# Designing a minibinder for ClpS

The target is the ATP-dependent Clp protease adapter protein ClpS from Oscillatoriales.

Target sequence: MSVETLEKRSTVRKLAPRYRVLLHNDEFNSMEYVVQTLMQTIPSLTQPQAVSIMMEAHTNGIALVIICAQEHAEFYCETLKNHGLTSTIEPDE

Starting binder: DDDDDDDDDEEEERARFRRRNRELVAFIRKILRDGGDGDESSQKELDMLADQAAAADDEADLRKFFSKLKALLERILELREQ

The predicted pose of the binder on its target:
Amino acid sequence: MSVETLEKRSTVRKLAPRYRVLLHNDEFNSMEYVVQTLMQTIPSLTQPQAVSIMMEAHTNGIALVIICAQEHAEFYCETLKNHGLTSTIEPDE
Amino acid sequence: DDDDDDDDDEEEERARFRRRNRELVAFIRKILRDGGDGDESSQKELDMLADQAAAADDEADLRKFFSKLKALLERILELREQ
Repeated sequence: MSVETLEKRSTVRKLAPRYRVLLHNDEFNSMEYVVQTLMQTIPSLTQPQAVSIMMEAHTNGIALVIICAQEHAEFYCETLKNHGLTSTIEPDE
Repeated sequence: DDDDDDDDDEEEERARFRRRNRELVAFIRKILRDGGDGDESSQKELDMLADQAAAADDEADLRKFFSKLKALLERILELREQ
């Protein structure tokens, strides 16, 4: 019905989309390995934060790791997967 | 879930919980070792909980000891943040 306005498609560079990086339950890798991998992949995580994320994934099946820009979220998720962890991303609405 | 169909009796669930407890014990032991401060009180509590968890026979007790191990870990990490 309505046609997209080209002026409305002008980039809104002020707000980069934010993405949630999620960690899923992992009964295959040790708790130590999960925590170490989280901290190595995402240097801003402290040890208590990484432990909390690992324990939440273990208890609830899924845990929020971090919310960040799409490029970083994709990199973190891919890096976690390359280390054998189960990770996904989703938009932060 | 196909994995659950293969091992869904009560004995297999208890084995899963025992493994989880053992893994958490091992993790806490490493945290205490890496802390390097020789927190003897936490080490004694960990040893006691590990023995109790290993001896537990029912799911309720296995879950109880997991919760106690988690609480011990949280206290150890809170002390490091102070």

The structures here are predictions, and every verdict on binding is computed from them rather than measured.

## The middle of helix 1

Trial 1. Would I regret ordering the binder with phenylalanine 27 swapped to tyrosine?

Result: No, predicted binding improves greatly, and this becomes the incumbent, the design that later trials build on. Tyrosine adds a hydroxyl to the ring, which keeps the target's Met31, Glu32 and Val51 but leaves Val35 and Met54. Binder Arg20 gains a hydrogen bond to the target's His58 backbone, so the benefit may come from a small reseating of the helix.

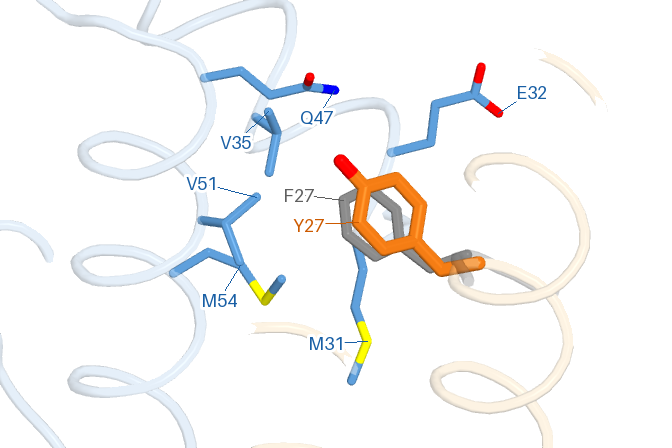
Phenylalanine 27 (old, gray) to tyrosine (new, orange), with target Met31, Glu32, Val35, Gln47, Val51 and Met54 in blue. Throughout, dashed lines are the polar contacts of just the one model drawn; the text goes by what most predictions agree on, which may be fewer bonds.

## Across helices 1 and 3

Trial 2. Could you tell me whether arginine 20 to lysine, glutamate 23 to tyrosine, tyrosine 27 to asparagine and glutamate 81 to asparagine make a weaker binder?

Result: Yes, a much weaker one in the prediction. The binder adopts a different pose, losing the hydrogen bonds from its positions 20 and 23 to the target's backbone. Its small, polar Asn27 reaches only target Met31, and its Asn81 leaves target Pro48. A new salt bridge from binder Lys20 to target Glu56 apparently cannot compensate.

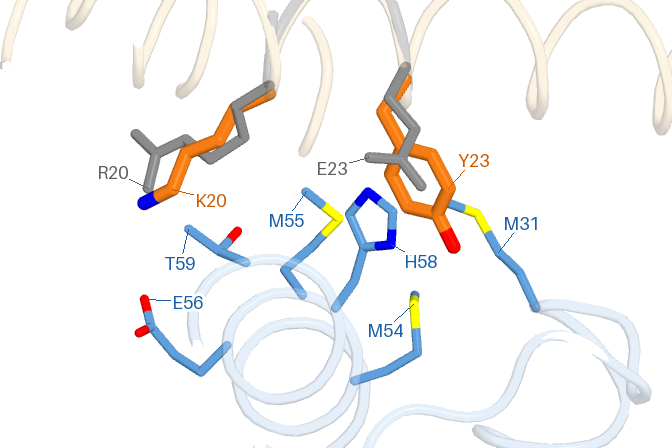
Arginine 20 to lysine and glutamate 23 to tyrosine near target Met31, Met55, Glu56 and His58, with the old binder laid onto the new pose.

Trial 3. Will a variant with leucine 24 to phenylalanine, isoleucine 31 to serine, phenylalanine 66 to valine and leucine 73 to glutamate bind worse?

Result: Yes, far worse by prediction, with no reliable placement on the target. In the incumbent, binder Leu24, Phe66 and Leu73 together cover the target's Met31, Met55 and Val51. Reshaping this oily surface and adding a charge plausibly spoils the fit, though no single swap can be blamed.

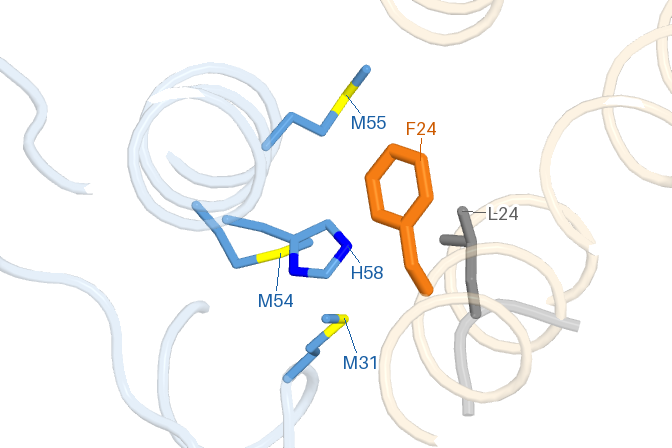
Leucine 24 to phenylalanine, with target Met31, Met54, Met55 and His58.

Trial 4. Would I regret ordering arginine 16 to asparagine, arginine 19 to lysine, arginine 20 to threonine and leucine 24 to isoleucine?

Result: Probably; predicted binding falls sharply and the docking becomes uncertain. The binder's Arg16 and Arg19 had formed salt bridges with target Glu27, while its Arg20 bonded to the target's His58 backbone. Asparagine and threonine lack arginine's reach and charge, and isoleucine may fit the target's methionines differently.

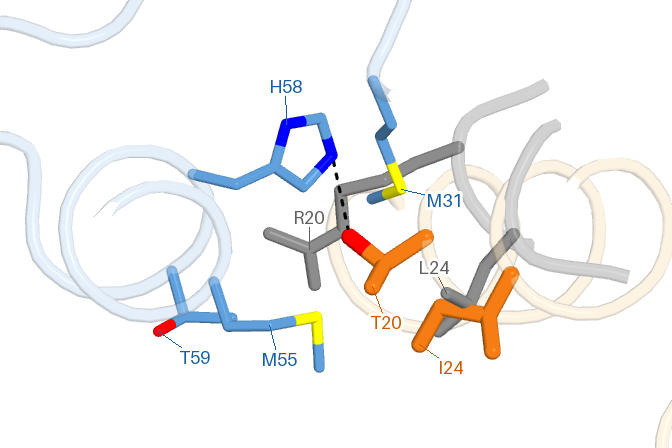
Arginine 20 to threonine and leucine 24 to isoleucine, with target Met31, Met55, His58 and Thr59.

## The edges of the interface

Trial 5. I wonder, does aspartate 34 to asparagine weaken the binder?

Result: Yes, it is predicted to be weaker. The swap removes a negative charge from helix 1, but neither side chain holds a lasting contact with the target, so the contacts leave the loss unexplained.

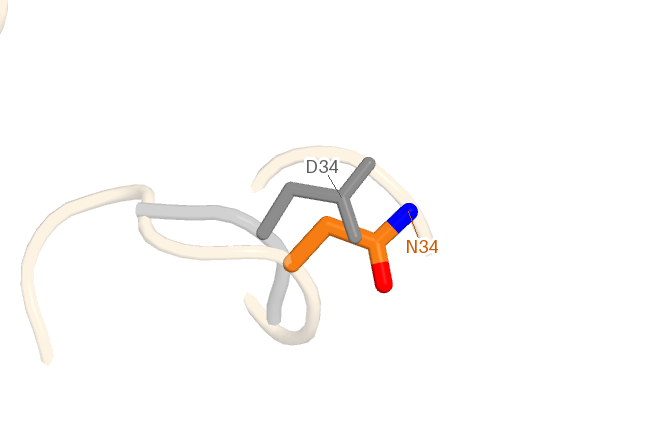
Aspartate 34 to asparagine, with no target residue near enough to draw.

Trial 6. Is the glutamate 74 to tyrosine variant going to bind worse?

Result: Yes, the model has it binding worse. The glutamate on helix 3 made no persistent contact, whereas the ring rests against target Ser52. An added contact need not help, and this one does not explain the decline.

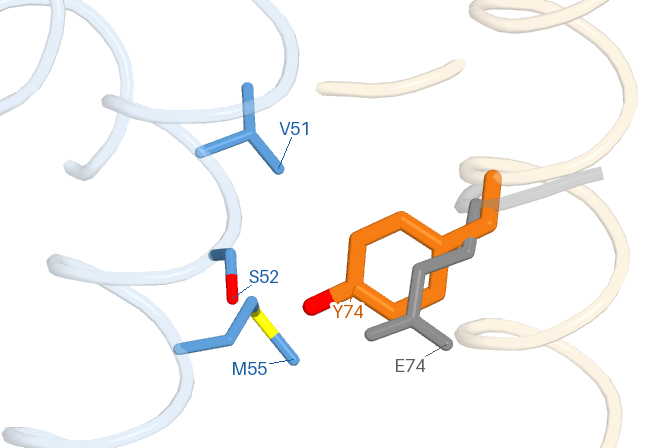
Glutamate 74 to tyrosine, with target Val51, Ser52 and Met55.

## Around the target's Met31, Met55 and His58

Trial 7. Would glutamate 23 to asparagine, leucine 24 to phenylalanine and phenylalanine 66 to leucine be an order to regret?

Result: Probably; expected binding is far poorer, and no trustworthy complex emerges. Binder Glu23 had hydrogen-bonded to the target's Met31 backbone, and binder Leu24 and Phe66 had both met target Met55. As in trial 3, a ring at position 24 may crowd the methionines, but it is not tested alone.

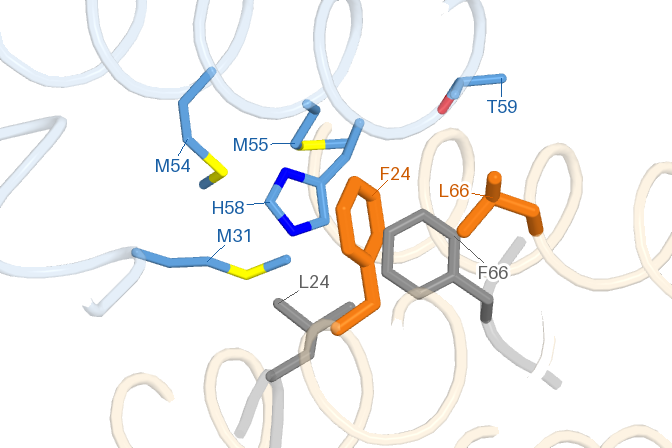
Leucine 24 to phenylalanine and phenylalanine 66 to leucine, with target Met31, Met54, Met55, His58 and Thr59.

Trial 8. Might lysine 30 to alanine, lysine 70 to arginine and glutamate 81 to leucine make a weaker binder?

Result: Yes, much weaker, as computed. Binder Ala30 is too short and uncharged to keep the lysine's contact and salt bridge with target Glu32. Binder Arg70 stays on target Met55 and adds a salt bridge to Glu56, while binder Leu81 still meets target Pro48. The lost reach at position 30 is a plausible but unproven cause.

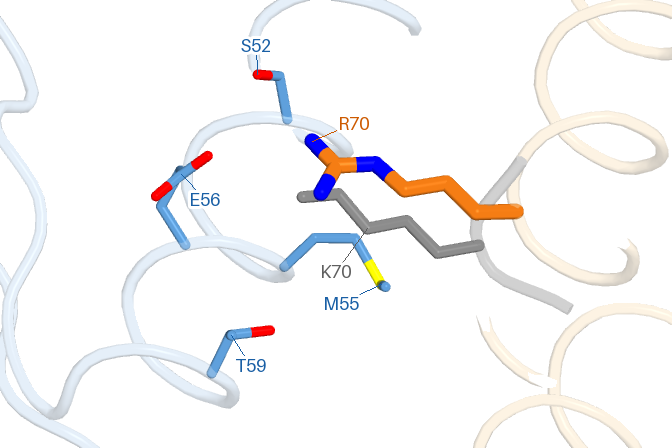
Lysine 70 to arginine, with target Ser52, Met55, Glu56 and Thr59.

Trial 9. Does binding get worse with arginine 19 to tyrosine, arginine 20 to leucine, leucine 24 to tryptophan and glutamate 81 to threonine?

Result: Yes, far worse in the model, which cannot place the binder with confidence. The arginine replacements cannot repeat the salt bridge to target Glu27 and the bond to its His58 backbone. Tryptophan may also be too bulky for the space that binder Leu24 fills beside target Met31 and Met55.

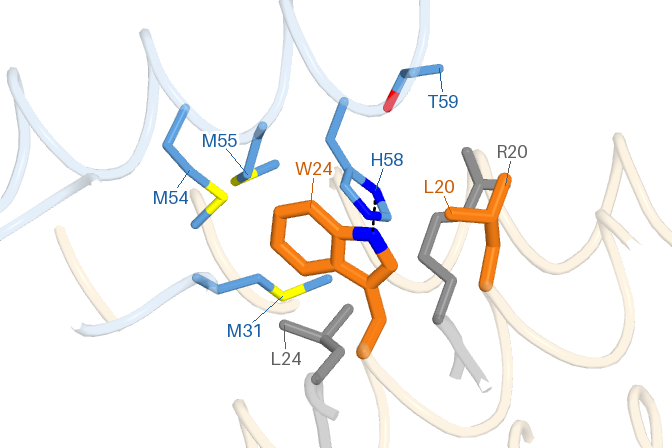
Leucine 24 to tryptophan and arginine 20 to leucine, with target Met31, Met54, Met55, His58 and Thr59.

Trial 10. Is lysine 70 to threonine a swap I would regret ordering?

Result: Probably; predicted binding drops steeply from this swap alone, leaving no dependable pose. Binder Lys70 lay against target Met55 without a salt bridge, which suggests that its long carbon chain is what matters. Threonine is much shorter, and its branched shape also suits a helix less well.

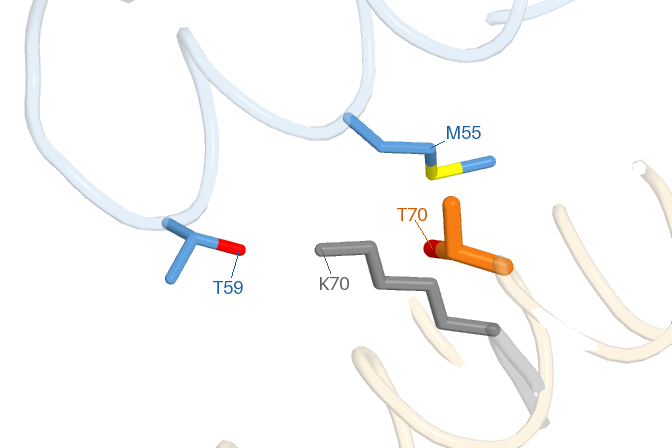
Lysine 70 to threonine, with target Met55 and Thr59.

Trial 11. Can you tell me if arginine 20 to leucine makes the binder weaker?

Result: Yes, weaker according to the prediction. Leucine still touches target His58, but its side chain cannot hydrogen-bond to that residue's backbone. Binder Arg16 takes over that bond and binder Phe66 reaches target Thr59, yet these gains seem not to replace the arginine.

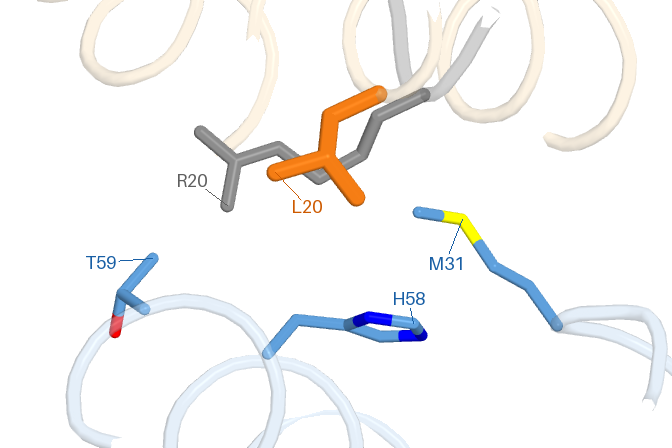
Arginine 20 to leucine, with target Met31, His58 and Thr59.

## Around the target's Glu32, Gln47 and Val51

Trial 12. Will glutamate 11 to alanine, alanine 26 to threonine, tyrosine 27 to valine and lysine 30 to methionine give a variant that binds worse?

Result: No, it is predicted to bind better, and all four swaps enter the incumbent. Binder Val27 keeps the tyrosine's partners and adds target Met54. Binder Met30 trades the salt bridge with target Glu32 for contact with Val35 and Gln47. The binder's Thr26 grazes target Glu32, while its Ala11 stays clear of the target.

Elsewhere, binder Arg20 shifts its polar bonds from the target's His58 to the Asp26 backbone and Glu27. Binder Ile31 gains target Pro48, and binder Leu24 and Phe66 leave target Met55. A compact valine beside a flexible methionine may let helix 1 settle better, but the credit belongs to the group.

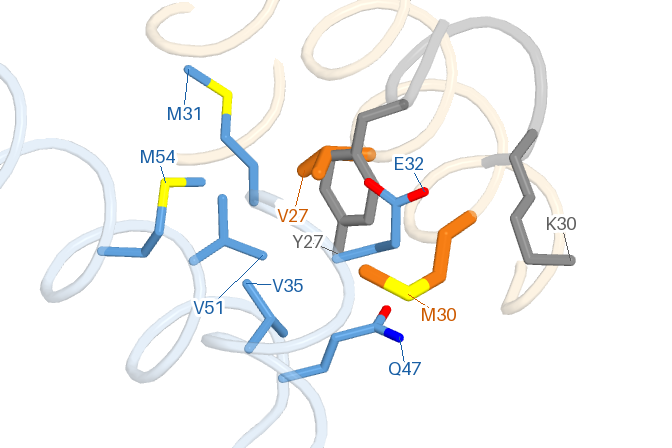
Tyrosine 27 to valine and lysine 30 to methionine, with target Met31, Glu32, Val35, Gln47, Val51 and Met54.

Trial 13. Would I be sorry to order isoleucine 31 to methionine, aspartate 34 to tyrosine, leucine 77 to lysine and glutamate 81 to isoleucine?

Result: Probably; modelled binding is much worse. Binder Lys77 gains a hydrogen bond to target Ser52 but abandons the leucine's nonpolar contact with Pro48 and Val51. Binder Tyr34 loses a hydrogen bond that the incumbent's aspartate now makes to target Gln47, and binder Arg20 loses its salt bridge. Any of these could matter, whereas contacts at binder positions 31 and 81 are unchanged.

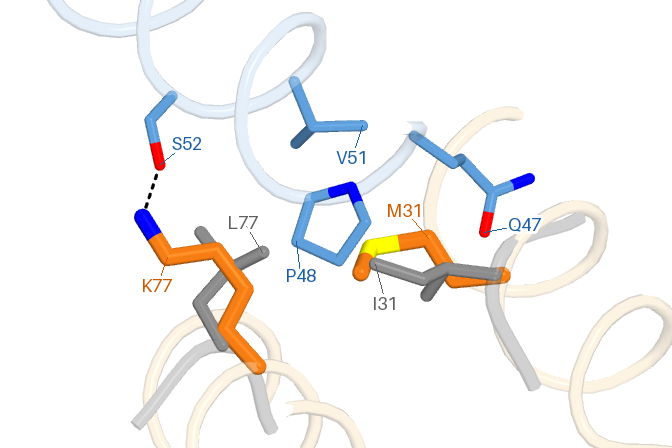
Isoleucine 31 to methionine and leucine 77 to lysine, with target Gln47, Pro48, Val51 and Ser52.

## Helix 3 and its partners on helix 1

Trial 14. I was wondering, do leucine 24 to glutamate, phenylalanine 66 to arginine and glutamate 81 to alanine weaken the binder?

Result: Yes, greatly, by prediction, and no convincing binding arrangement is found. Binder Leu24 and Phe66 both touched target Met31, and both become charged. Burying charge against methionine is generally costly, which may explain the loss.

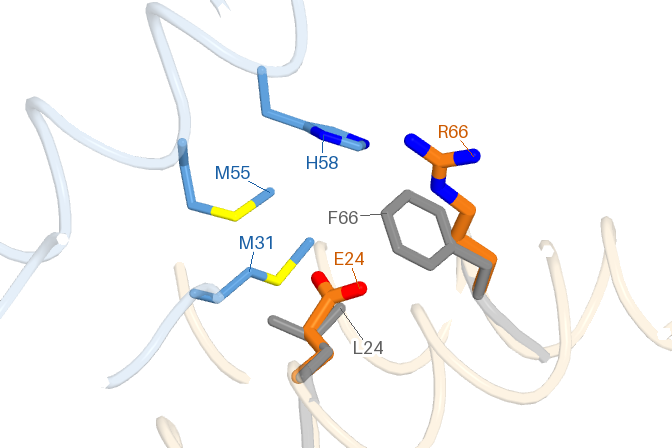
Phenylalanine 66 to arginine and leucine 24 to glutamate near target Met31, Met55 and His58, with the variant laid onto the earlier design's pose.

Trial 15. Is the lysine 64 to arginine variant going to bind worse?

Result: No, about equally in the model, and the incumbent stays. This helix 3 position keeps its positive charge, and neither side chain engages the target consistently.

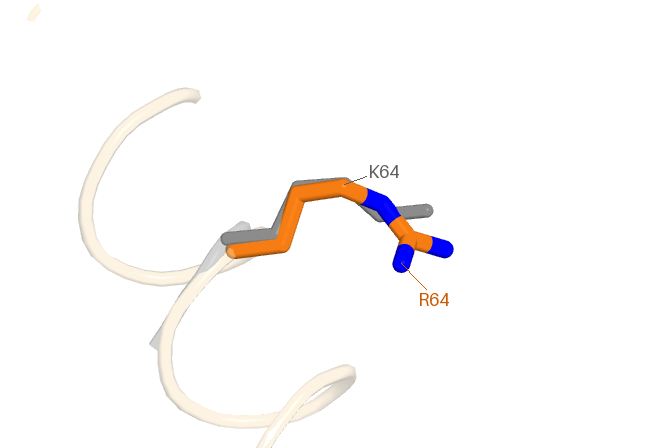
Lysine 64 to arginine, with no target residue within drawing range.

Trial 16. Would I regret ordering isoleucine 31 to leucine, phenylalanine 66 to glutamate and glutamate 74 to tyrosine?

Result: No, predicted binding improves, and this variant becomes the incumbent. Binder Leu31 adds target Gln47 to Pro48 and Val51. Binder Glu66 withdraws from target Met31 and His58, while binder Tyr74 and Leu24 now meet target Met55. The binder's Arg20 loses its polar bonds, and its Met30 takes over target Glu32 from its Val27.

Tyr74 was unfavorable alone in trial 6, where it met target Ser52. Its value may depend on its surroundings, or the other swaps may supply the gain.

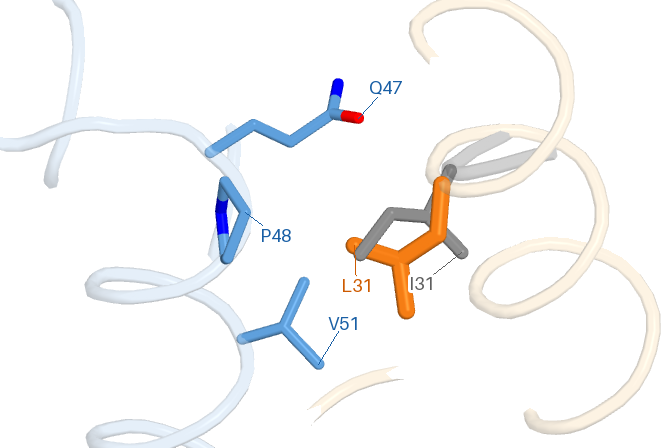
Isoleucine 31 to leucine, with target Gln47, Pro48 and Val51.

## Along helix 1

Trial 17. Could you say whether leucine 31 to threonine makes a weaker binder?

Result: Not weaker, just equivalent in the prediction, so leucine stays. Threonine gives up nonpolar contact with target Gln47, Pro48 and Val51, but hydrogen-bonds to Gln47, which binder Asp34 also now leans against. The exchanges seem to balance.

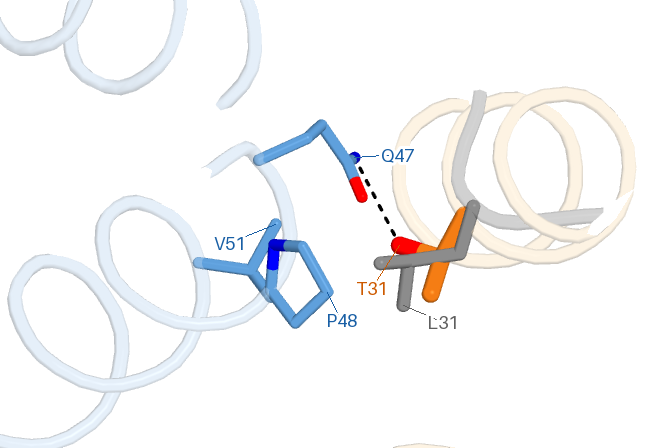
Leucine 31 to threonine, with target Gln47, Pro48 and Val51.

Trial 18. Will the arginine 19 to lysine variant bind worse?

Result: No, computed binding is about the same, and the incumbent is kept. Binder Arg19 no longer has its earlier salt bridge to target Glu27, and lysine preserves the charge without adding a contact.

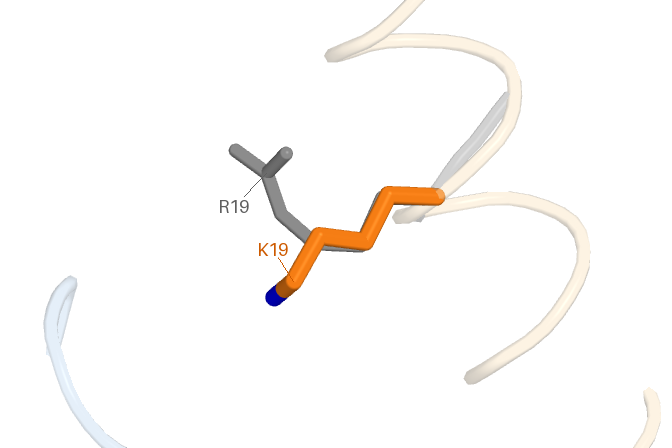
Arginine 19 to lysine, with no target residue close enough to show.

## What the target wants

The best design comes from trial 16. It has a confidently modelled interface and is predicted to bind far better than the start, from which it differs by Ala11, Thr26, Val27, Met30, Leu31, Glu66 and Tyr74.

Final binder: DDDDDDDDDEAEERARFRRRNRELVTVIRMLLRDGGDGDESSQKELDMLADQAAAADDEADLRKFESKLKALLYRILELREQ

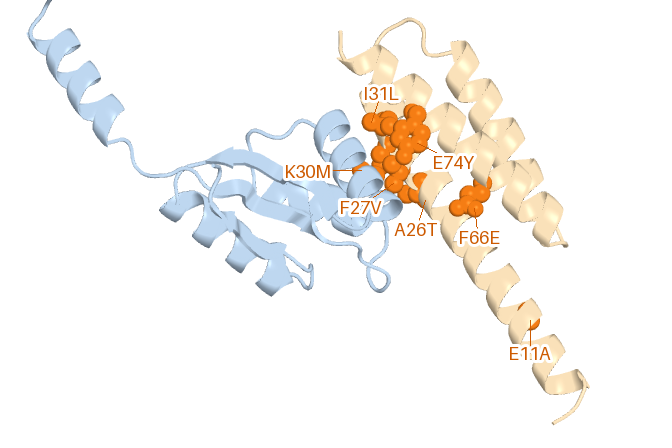
The final complex, with the target pale blue, the binder pale orange and side chains that differ from the start as orange spheres.

The predictions favor nonpolar cover over the target's Met31, Pro48, Val51, Met54 and Met55. Binder Leu24, Val27, Leu73 and Leu77 supply much of it, with Tyr74 and the long chain of Lys70 against Met55. At binder position 27, tyrosine far outdoes phenylalanine, and valine works alongside Met30, which reaches target Glu32 and Gln47.

At the margins, the predictions favor binder Arg20 beside target His58 and binder Asp34 beside target Gln47. Binder position 31 accepts leucine or a hydrogen-bonding threonine, and positions 19 and 64 accept either lysine or arginine.

The clearest swap to avoid is binder Lys70 to threonine. Replacing binder Leu24 or putting charge at positions 73 or 77 also looks risky, though these swaps come only in groups. Added salt bridges do not guarantee better predicted binding, so the models favor preserving the close nonpolar fit first.